# Redesigning a minibinder against a Klosneuvirinae NFACT domain protein

The target is an NFACT RNA-binding domain-containing protein from Klosneuvirinae.

Target sequence: MVKEDDSYPNNKIKIGENKEENDTLVKSAKDTDIWFHLSNLPSCHVILECDKKNEATKDMIRYCAQLVKQNTKYKNFSKLKVTYTEIRNVRRTSTVGMVILKGKTNDIVI

Starting binder sequence: GISKKLLERIIRMAKEALKEVLEEDGEEFDEDQEYIVHADDDSVQIEFPGGINVFYNVEEVEQ

The two are predicted to dock like this:
Amino acid sequence: MVKEDDSYPNNKIKIGENKEENDTLVKSAKDTDIWFHLSNLPSCHVILECDKKNEATKDMIRYCAQLVKQNTKYKNFSKLKVTYTEIRNVRRTSTVGMVILKGKTNDIVI
Amino acid sequence: GISKKLLERIIRMAKEALKEVLEEDGEEFDEDQEYIVHADDDSVQIEFPGGINVFYNVEEVEQ
């Protein structure tokens, strides 16, 4: 079941907890929404909903990266790298659970 | 961890998927390009040249 986080009233946050939920989140997201995933480690998908009127802030990005960490088995690791990018750079494939990042990506350490 | 057999299958699936994405974008897939595999119990990430990454969540965990 997709979780939602309402910490930022104008920027809904959604968290996928399995392959099917993660695929559904990417499929339904807008190109300007921001996708978060641990770098090089298994991870839930976190989506921060954004548009021209409601752009992501540094605080929102750090918060979503922390949510990714908290929702994985690596939450007790020090200094995890989280990759984030706009959904336009995230390509779904015919294999559920498989996505391709092509385009600009960013990292944050938390 | 992930068995070698499963990992090899995942890598093949990733290459096929990337080829399709590249074809959609009007690009060709280089069968001989080098790539880096990051794998653990639950996931595979394959890093291709040009900053392209394939992520796959493996939901079955070896005990």
């Amino acid at each position: 079941m997709v979780k939602e986080d309402d910490s930022y009233p104008n920027n809904k946050i959604k968290i996928g907890e399995n392959k099917e939920e993660n695929d559904t989140l990417v499929k339904s997201a807008k190109d300007t929404d921001i996708w978060f995933h641990l770098s090089n480690l298994p991870s839930c998908h976190v989506i921060l909903e954004c548009d021209k009127k409601n752009e992501a802030t540094k605080d929102m990005i750090r918060y979503c990266a922390q949510l990714v960490k908290q929702n994985t088995k690596y939450k007790n690791f020090s200094k995890l790298k989280v990759t984030y990018t706009e959904i336009r750079n995230v390509r779904r494939t015919s294999t559920v659970g498989m996505v391709i990042l092509k385009g600009k990506t960013n990292d944050i350490v938390i | 961890g992930i068995s070698k057999k499963l990992l090899e299958r995942i890598i093949r699936m990733a290459k096929e998927a990337l080829k399709e994405v590249l074809e959609e974008d009007g690009e060709e897939f280089d069968e001989d390009q080098e790539y880096i595999v990051h794998a653990d119990d639950d996931s595979v990430q394959i890093e291709f040249p040009g900053g392209i990454n394939v992520f796959y969540n493996v939901e079955e965990v070896e005990q």

All structures and effects on binding here are computed rather than measured, and they may be mistaken.

## The first helix and the sheet

The first candidate replaces two binder residues, L to I at position 22 and H to L at position 38, and predicted affinity falls sharply. Position 22, in the first helix, still meets target K102, and position 38, in the first strand, still meets target N40. These contacts do not explain the drop, and the starting design remains the incumbent.

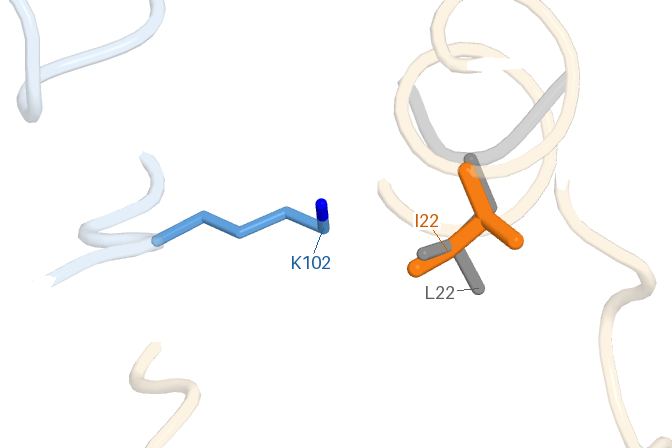
L to I at position 22 beside target K102, with the old side chain gray, the new one orange and target residues blue. Only one of the repeated predictions is pictured each time, with dashes for its possible hydrogen bonds; the text follows the consensus of the predictions, so the two can differ.

With I to Y at position 52, in the third strand, predicted binding is greatly reduced. The tyrosine adds target I100 to the existing contact with K102, but binder L22 and E27 both lose K102. The large ring may crowd its neighbors.

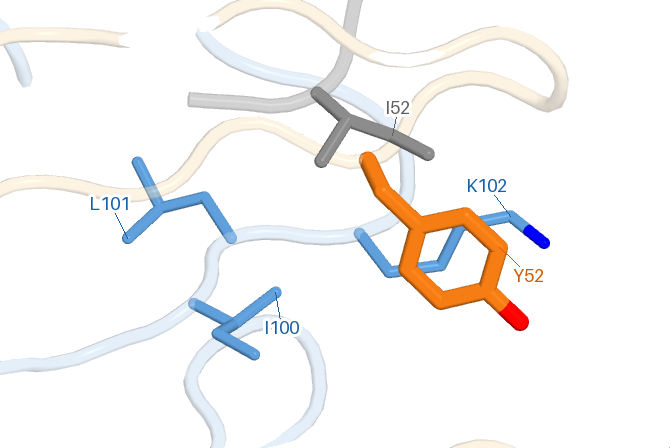
I to Y at position 52, with target I100, L101 and K102.

Combining E to R at position 27 with F to L at position 55 leaves predicted binding unchanged. In the loop, R27 trades a salt bridge to target K102 for a nearby like charge. In the third strand, L55 keeps target H37 and L101 and adds side-chain contact with W35 and V99, so an aliphatic group seems able to serve here. The incumbent stays.

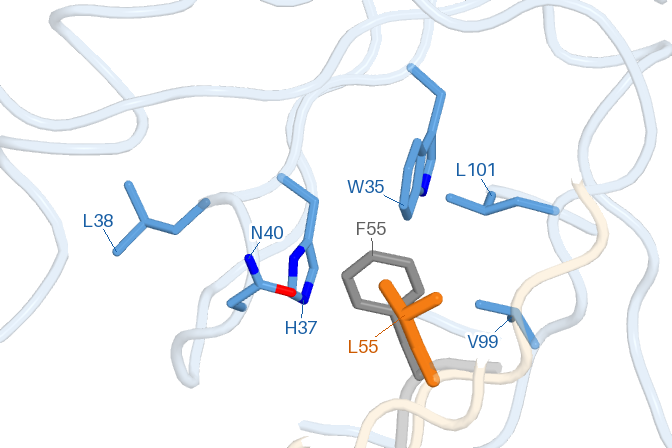
F to L at position 55, with target W35, H37, V99 and L101.

L to F at position 18 is predicted to impair binding. The helix leucine rests against target I100, which the phenylalanine only grazes, and binder N57 loses its backbone hydrogen bond to target G97. The rigid ring probably fits this spot poorly.

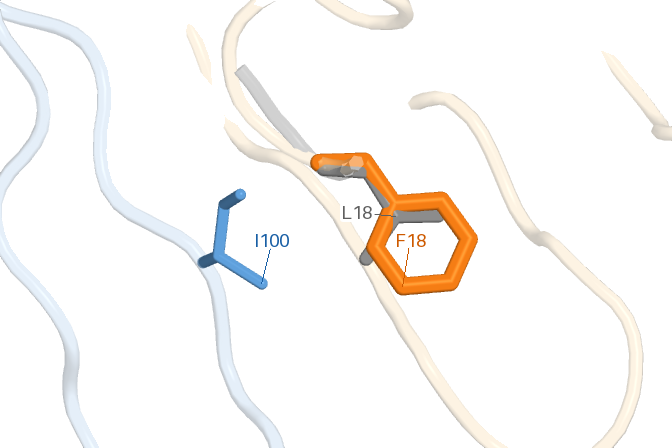
L to F at position 18, with target I100.

The next candidate, D to E at position 42 plus N to Y at position 53, ranks about level and is not kept. The longer loop acid retains target P42 and the salt bridge to K73. Position 53 still pairs with target L101 through its backbone, and the ring gains no contact.

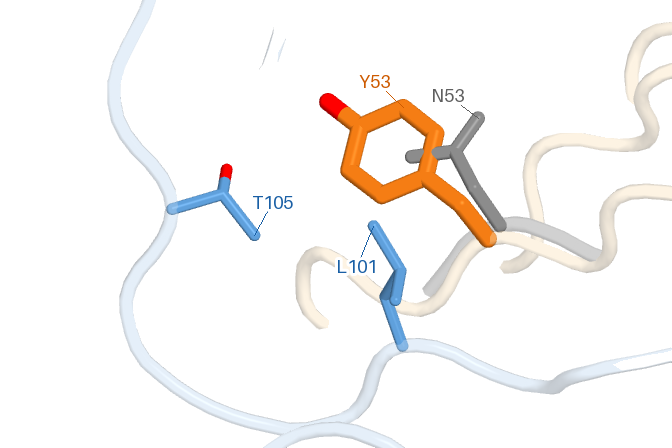
N to Y at position 53, with target L101 and T105.

Predicted affinity holds steady with E to K at position 24, and the incumbent stands. This helix residue loses its salt bridge to target R91, which suggests that the pair contributes little.

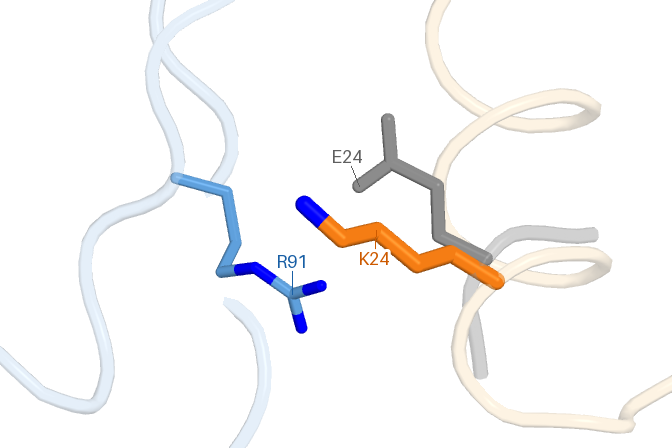
E to K at position 24, with target R91.

## The C-terminal loop, helix and strands

E to D at position 59 comes out ahead in the prediction and becomes the incumbent. The glutamate, in the C-terminal loop, hydrogen bonds to the backbone of target K19, whereas the aspartate forms a salt bridge with that lysine. Both lie near target E20, so the gain probably comes from the shorter side chain placing its charge better.

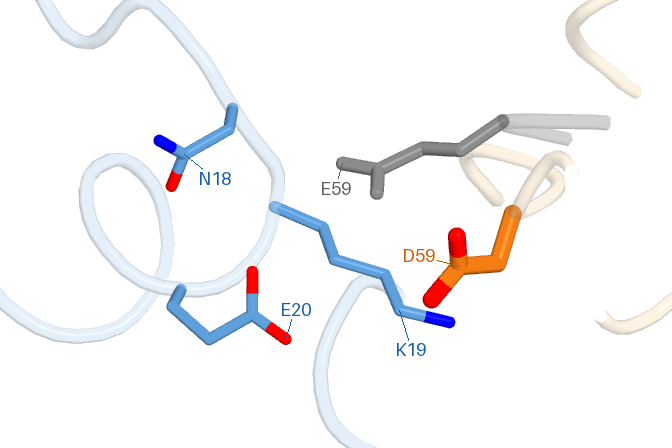
E to D at position 59, with target N18, K19 and E20.

E to D at position 24 together with H to S at position 38 makes no real difference to predicted binding and is set aside. D24 falls short of bridging to target R91, and S38 gives up a faint contact with target N40. Neither interaction appears essential.

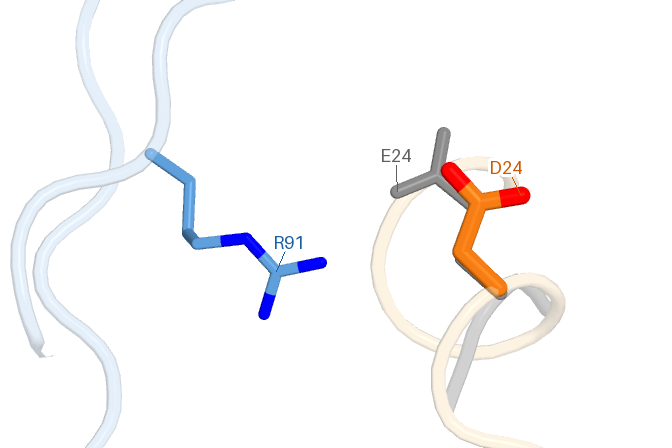
E to D at position 24, with target R91.

Predicted affinity falls with A to L at position 14 and F to Y at position 55. L14 still touches target M98, but binder M13 shifts from M98 to T95, and Y55 loses side-chain contact with target V99. Extra bulk may displace the helix, though the two effects cannot be separated.

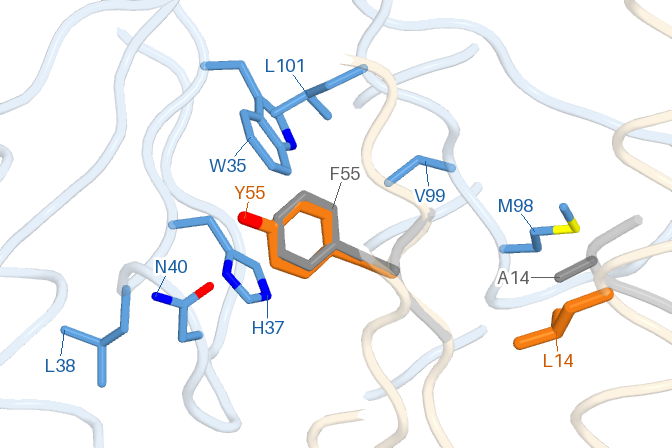
A to L at position 14 and F to Y at position 55, with target W35, H37, M98, V99 and L101.

D to A at position 40 with N to K at position 53 is predicted to improve binding, and both replacements enter the incumbent. K53 keeps the backbone pairing with target L101 and adds a hydrogen bond to T105. In the first strand, A40 makes only slight contact, while binder D41 takes over its former partners, target P42 and Y74. Either change could be responsible.

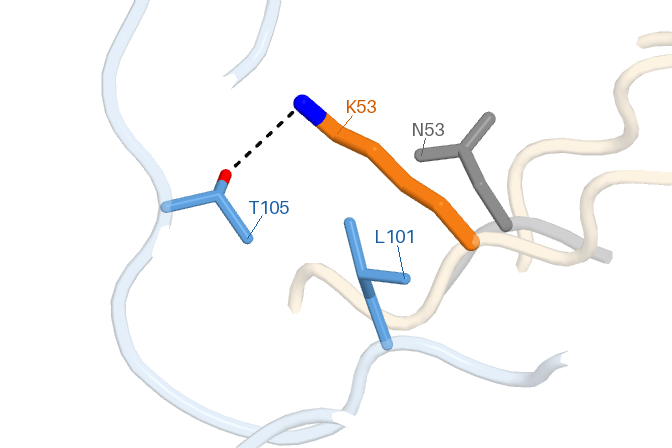
N to K at position 53, with target L101 and T105.

A candidate carrying F to E at position 55 and D to E at position 59 ranks worse in the prediction. E55 keeps its backbone bond to target V99 but loses the ring's contacts with W35, H37, T83 and L101, a largely nonpolar patch. E59 also lets go of target K19, so there are two plausible causes.

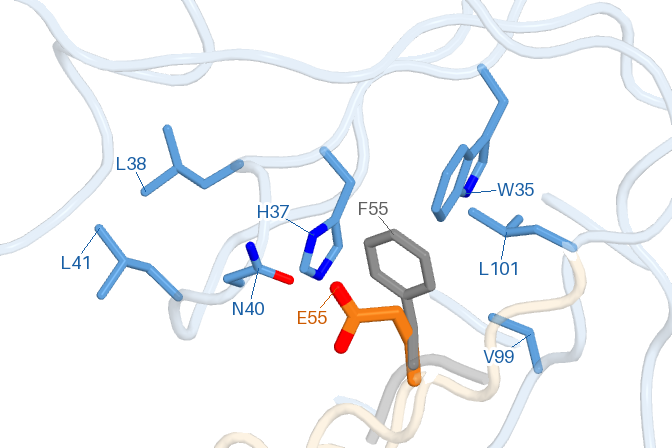
F to E at position 55, with target W35, H37, V99 and L101.

Pairing K to N at position 53 with D to E at position 59 makes predicted affinity fall steeply. The hydrogen bond to target T105 and position 59's salt bridge to K19 both disappear, and binder D41 releases target P42 and Y74.

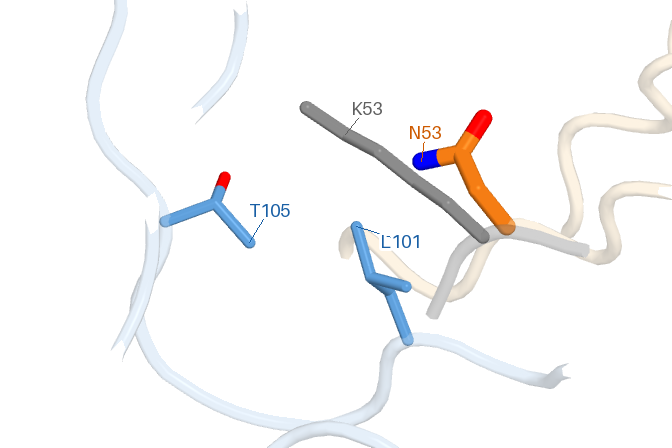
K to N at position 53, with target L101 and T105.

On its own, D to E at position 59 reduces predicted binding. The glutamate returns to the backbone of target K19, and binder E62 loses its salt bridge to K19 too. This loss is smaller than the previous one, implying that K53 matters. It also resembles the loss seen with E55, leaving that replacement's cost uncertain.

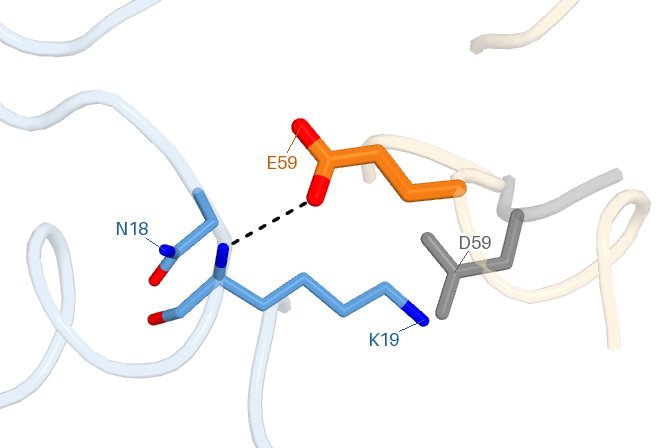
D to E at position 59, with target N18 and K19.

## The helix end and its loop

E to Q at position 24 plus E to P at position 27 comes out behind in the prediction. Q24 still hydrogen bonds to target R91, P27 leaves target K102, and binder V54 loses target I100. Since earlier candidates tolerate losing either salt bridge, proline's constraint on the loop is the likelier cause.

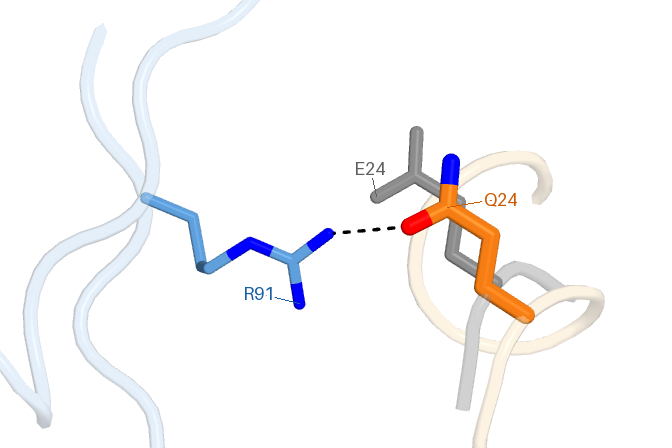
E to Q at position 24, with target R91.

Predicted binding is unchanged by E to K at position 27, so the glutamate stays. Like the earlier arginine, the lysine puts a positive charge near target K102 in place of a salt bridge. The charge here seems to matter little.

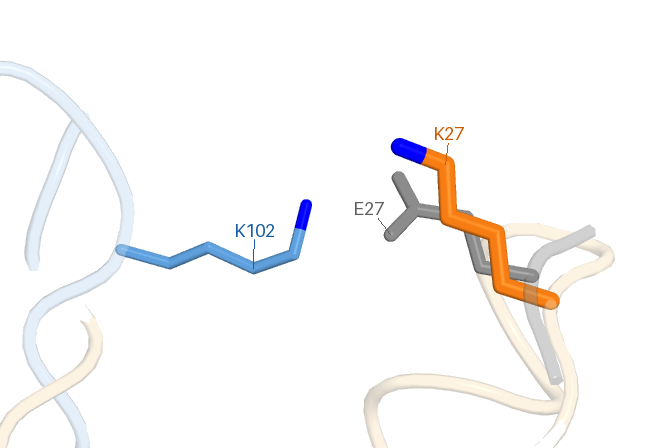
E to K at position 27, with target K102.

## The third strand and its surroundings

With F to Y at position 55 and N to W at position 57, predicted affinity stays level, and neither is adopted. Y55 keeps target W35, H37 and L101 but loses T83. W57 exchanges hydrogen bonds to target K19, H37 and S43 for packing against E17 and S43 and a backbone bond to G97. Tyrosine's tolerance here casts some suspicion on L14 in the earlier pair.

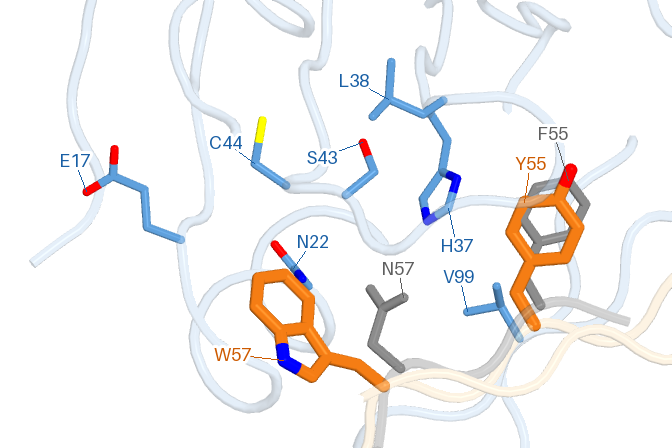
F to Y at position 55 and N to W at position 57, with target E17, H37, S43 and V99.

Predicted affinity rises with A to K at position 40 and N to D at position 57, giving a new incumbent. K40 lies against target L41, which alanine only brushes. D57 loses a backbone bond to target K19 but keeps P42 and the hydrogen bonds to H37 and the S43 backbone. A charged acceptor may strengthen those bonds, but neither replacement is tested alone.

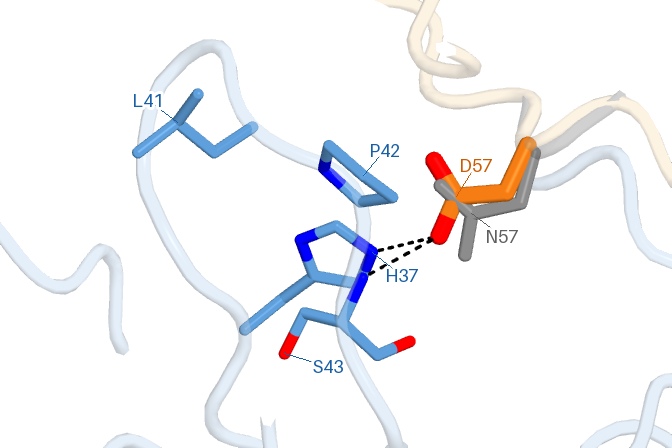
N to D at position 57, with target H37, L41, P42 and S43.

Y to R at position 56 with E to A at position 62 ranks worse in the prediction. The tyrosine hydrogen bonds to target K19 and lies across T95, G97 and M98, of which arginine keeps only M98. A62 gives up a salt bridge to K19. Both changes withdraw partners from that lysine, which may explain the loss.

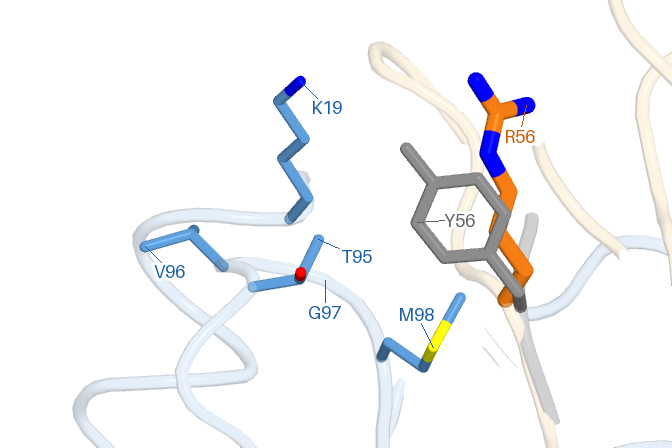
Y to R at position 56, with target K19, T95, G97 and M98.

## What the target wants

The best design carries D to K at position 40, N to K at position 53, N to D at position 57 and E to D at position 59. Its predicted binding is far better than the starting design's, and its modelled interface is confident.

Final sequence: GISKKLLERIIRMAKEALKEVLEEDGEEFDEDQEYIVHAKDDSVQIEFPGGIKVFYDVDEVEQ

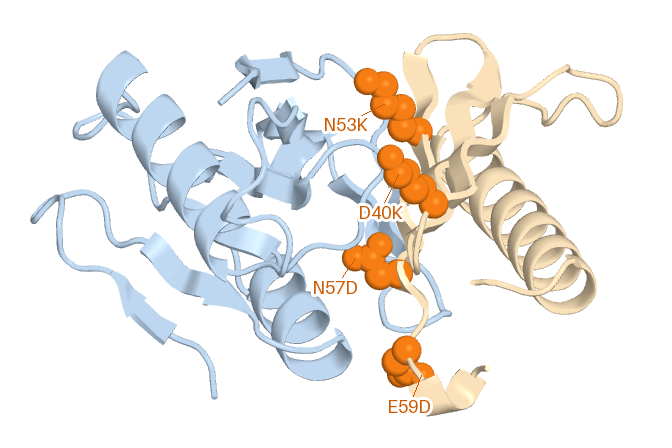
The final complex, with the target pale blue, the binder pale orange and side chains that differ from the start as orange spheres.

The predictions favor a binder whose third strand pairs with target V99 and L101 while its first helix covers M98 and I100. Along that strand, they favor a lysine at 53 reaching target T105, a hydrophobic or aromatic residue at 55, and Y56 spanning target K19 and M98. The clearest single gain is a short acid at 59 beside target K19, which binder E62 also engages. K40 and D57 are favored as a pair.

The predictions disfavor aromatic rings at 18 and 52 and glutamate at 59. Less certainly, since each comes with another replacement, they disfavor leucine at 14, isoleucine at 22, proline at 27 and arginine at 56. The salt bridges from binder positions 24 and 27 each appear dispensable.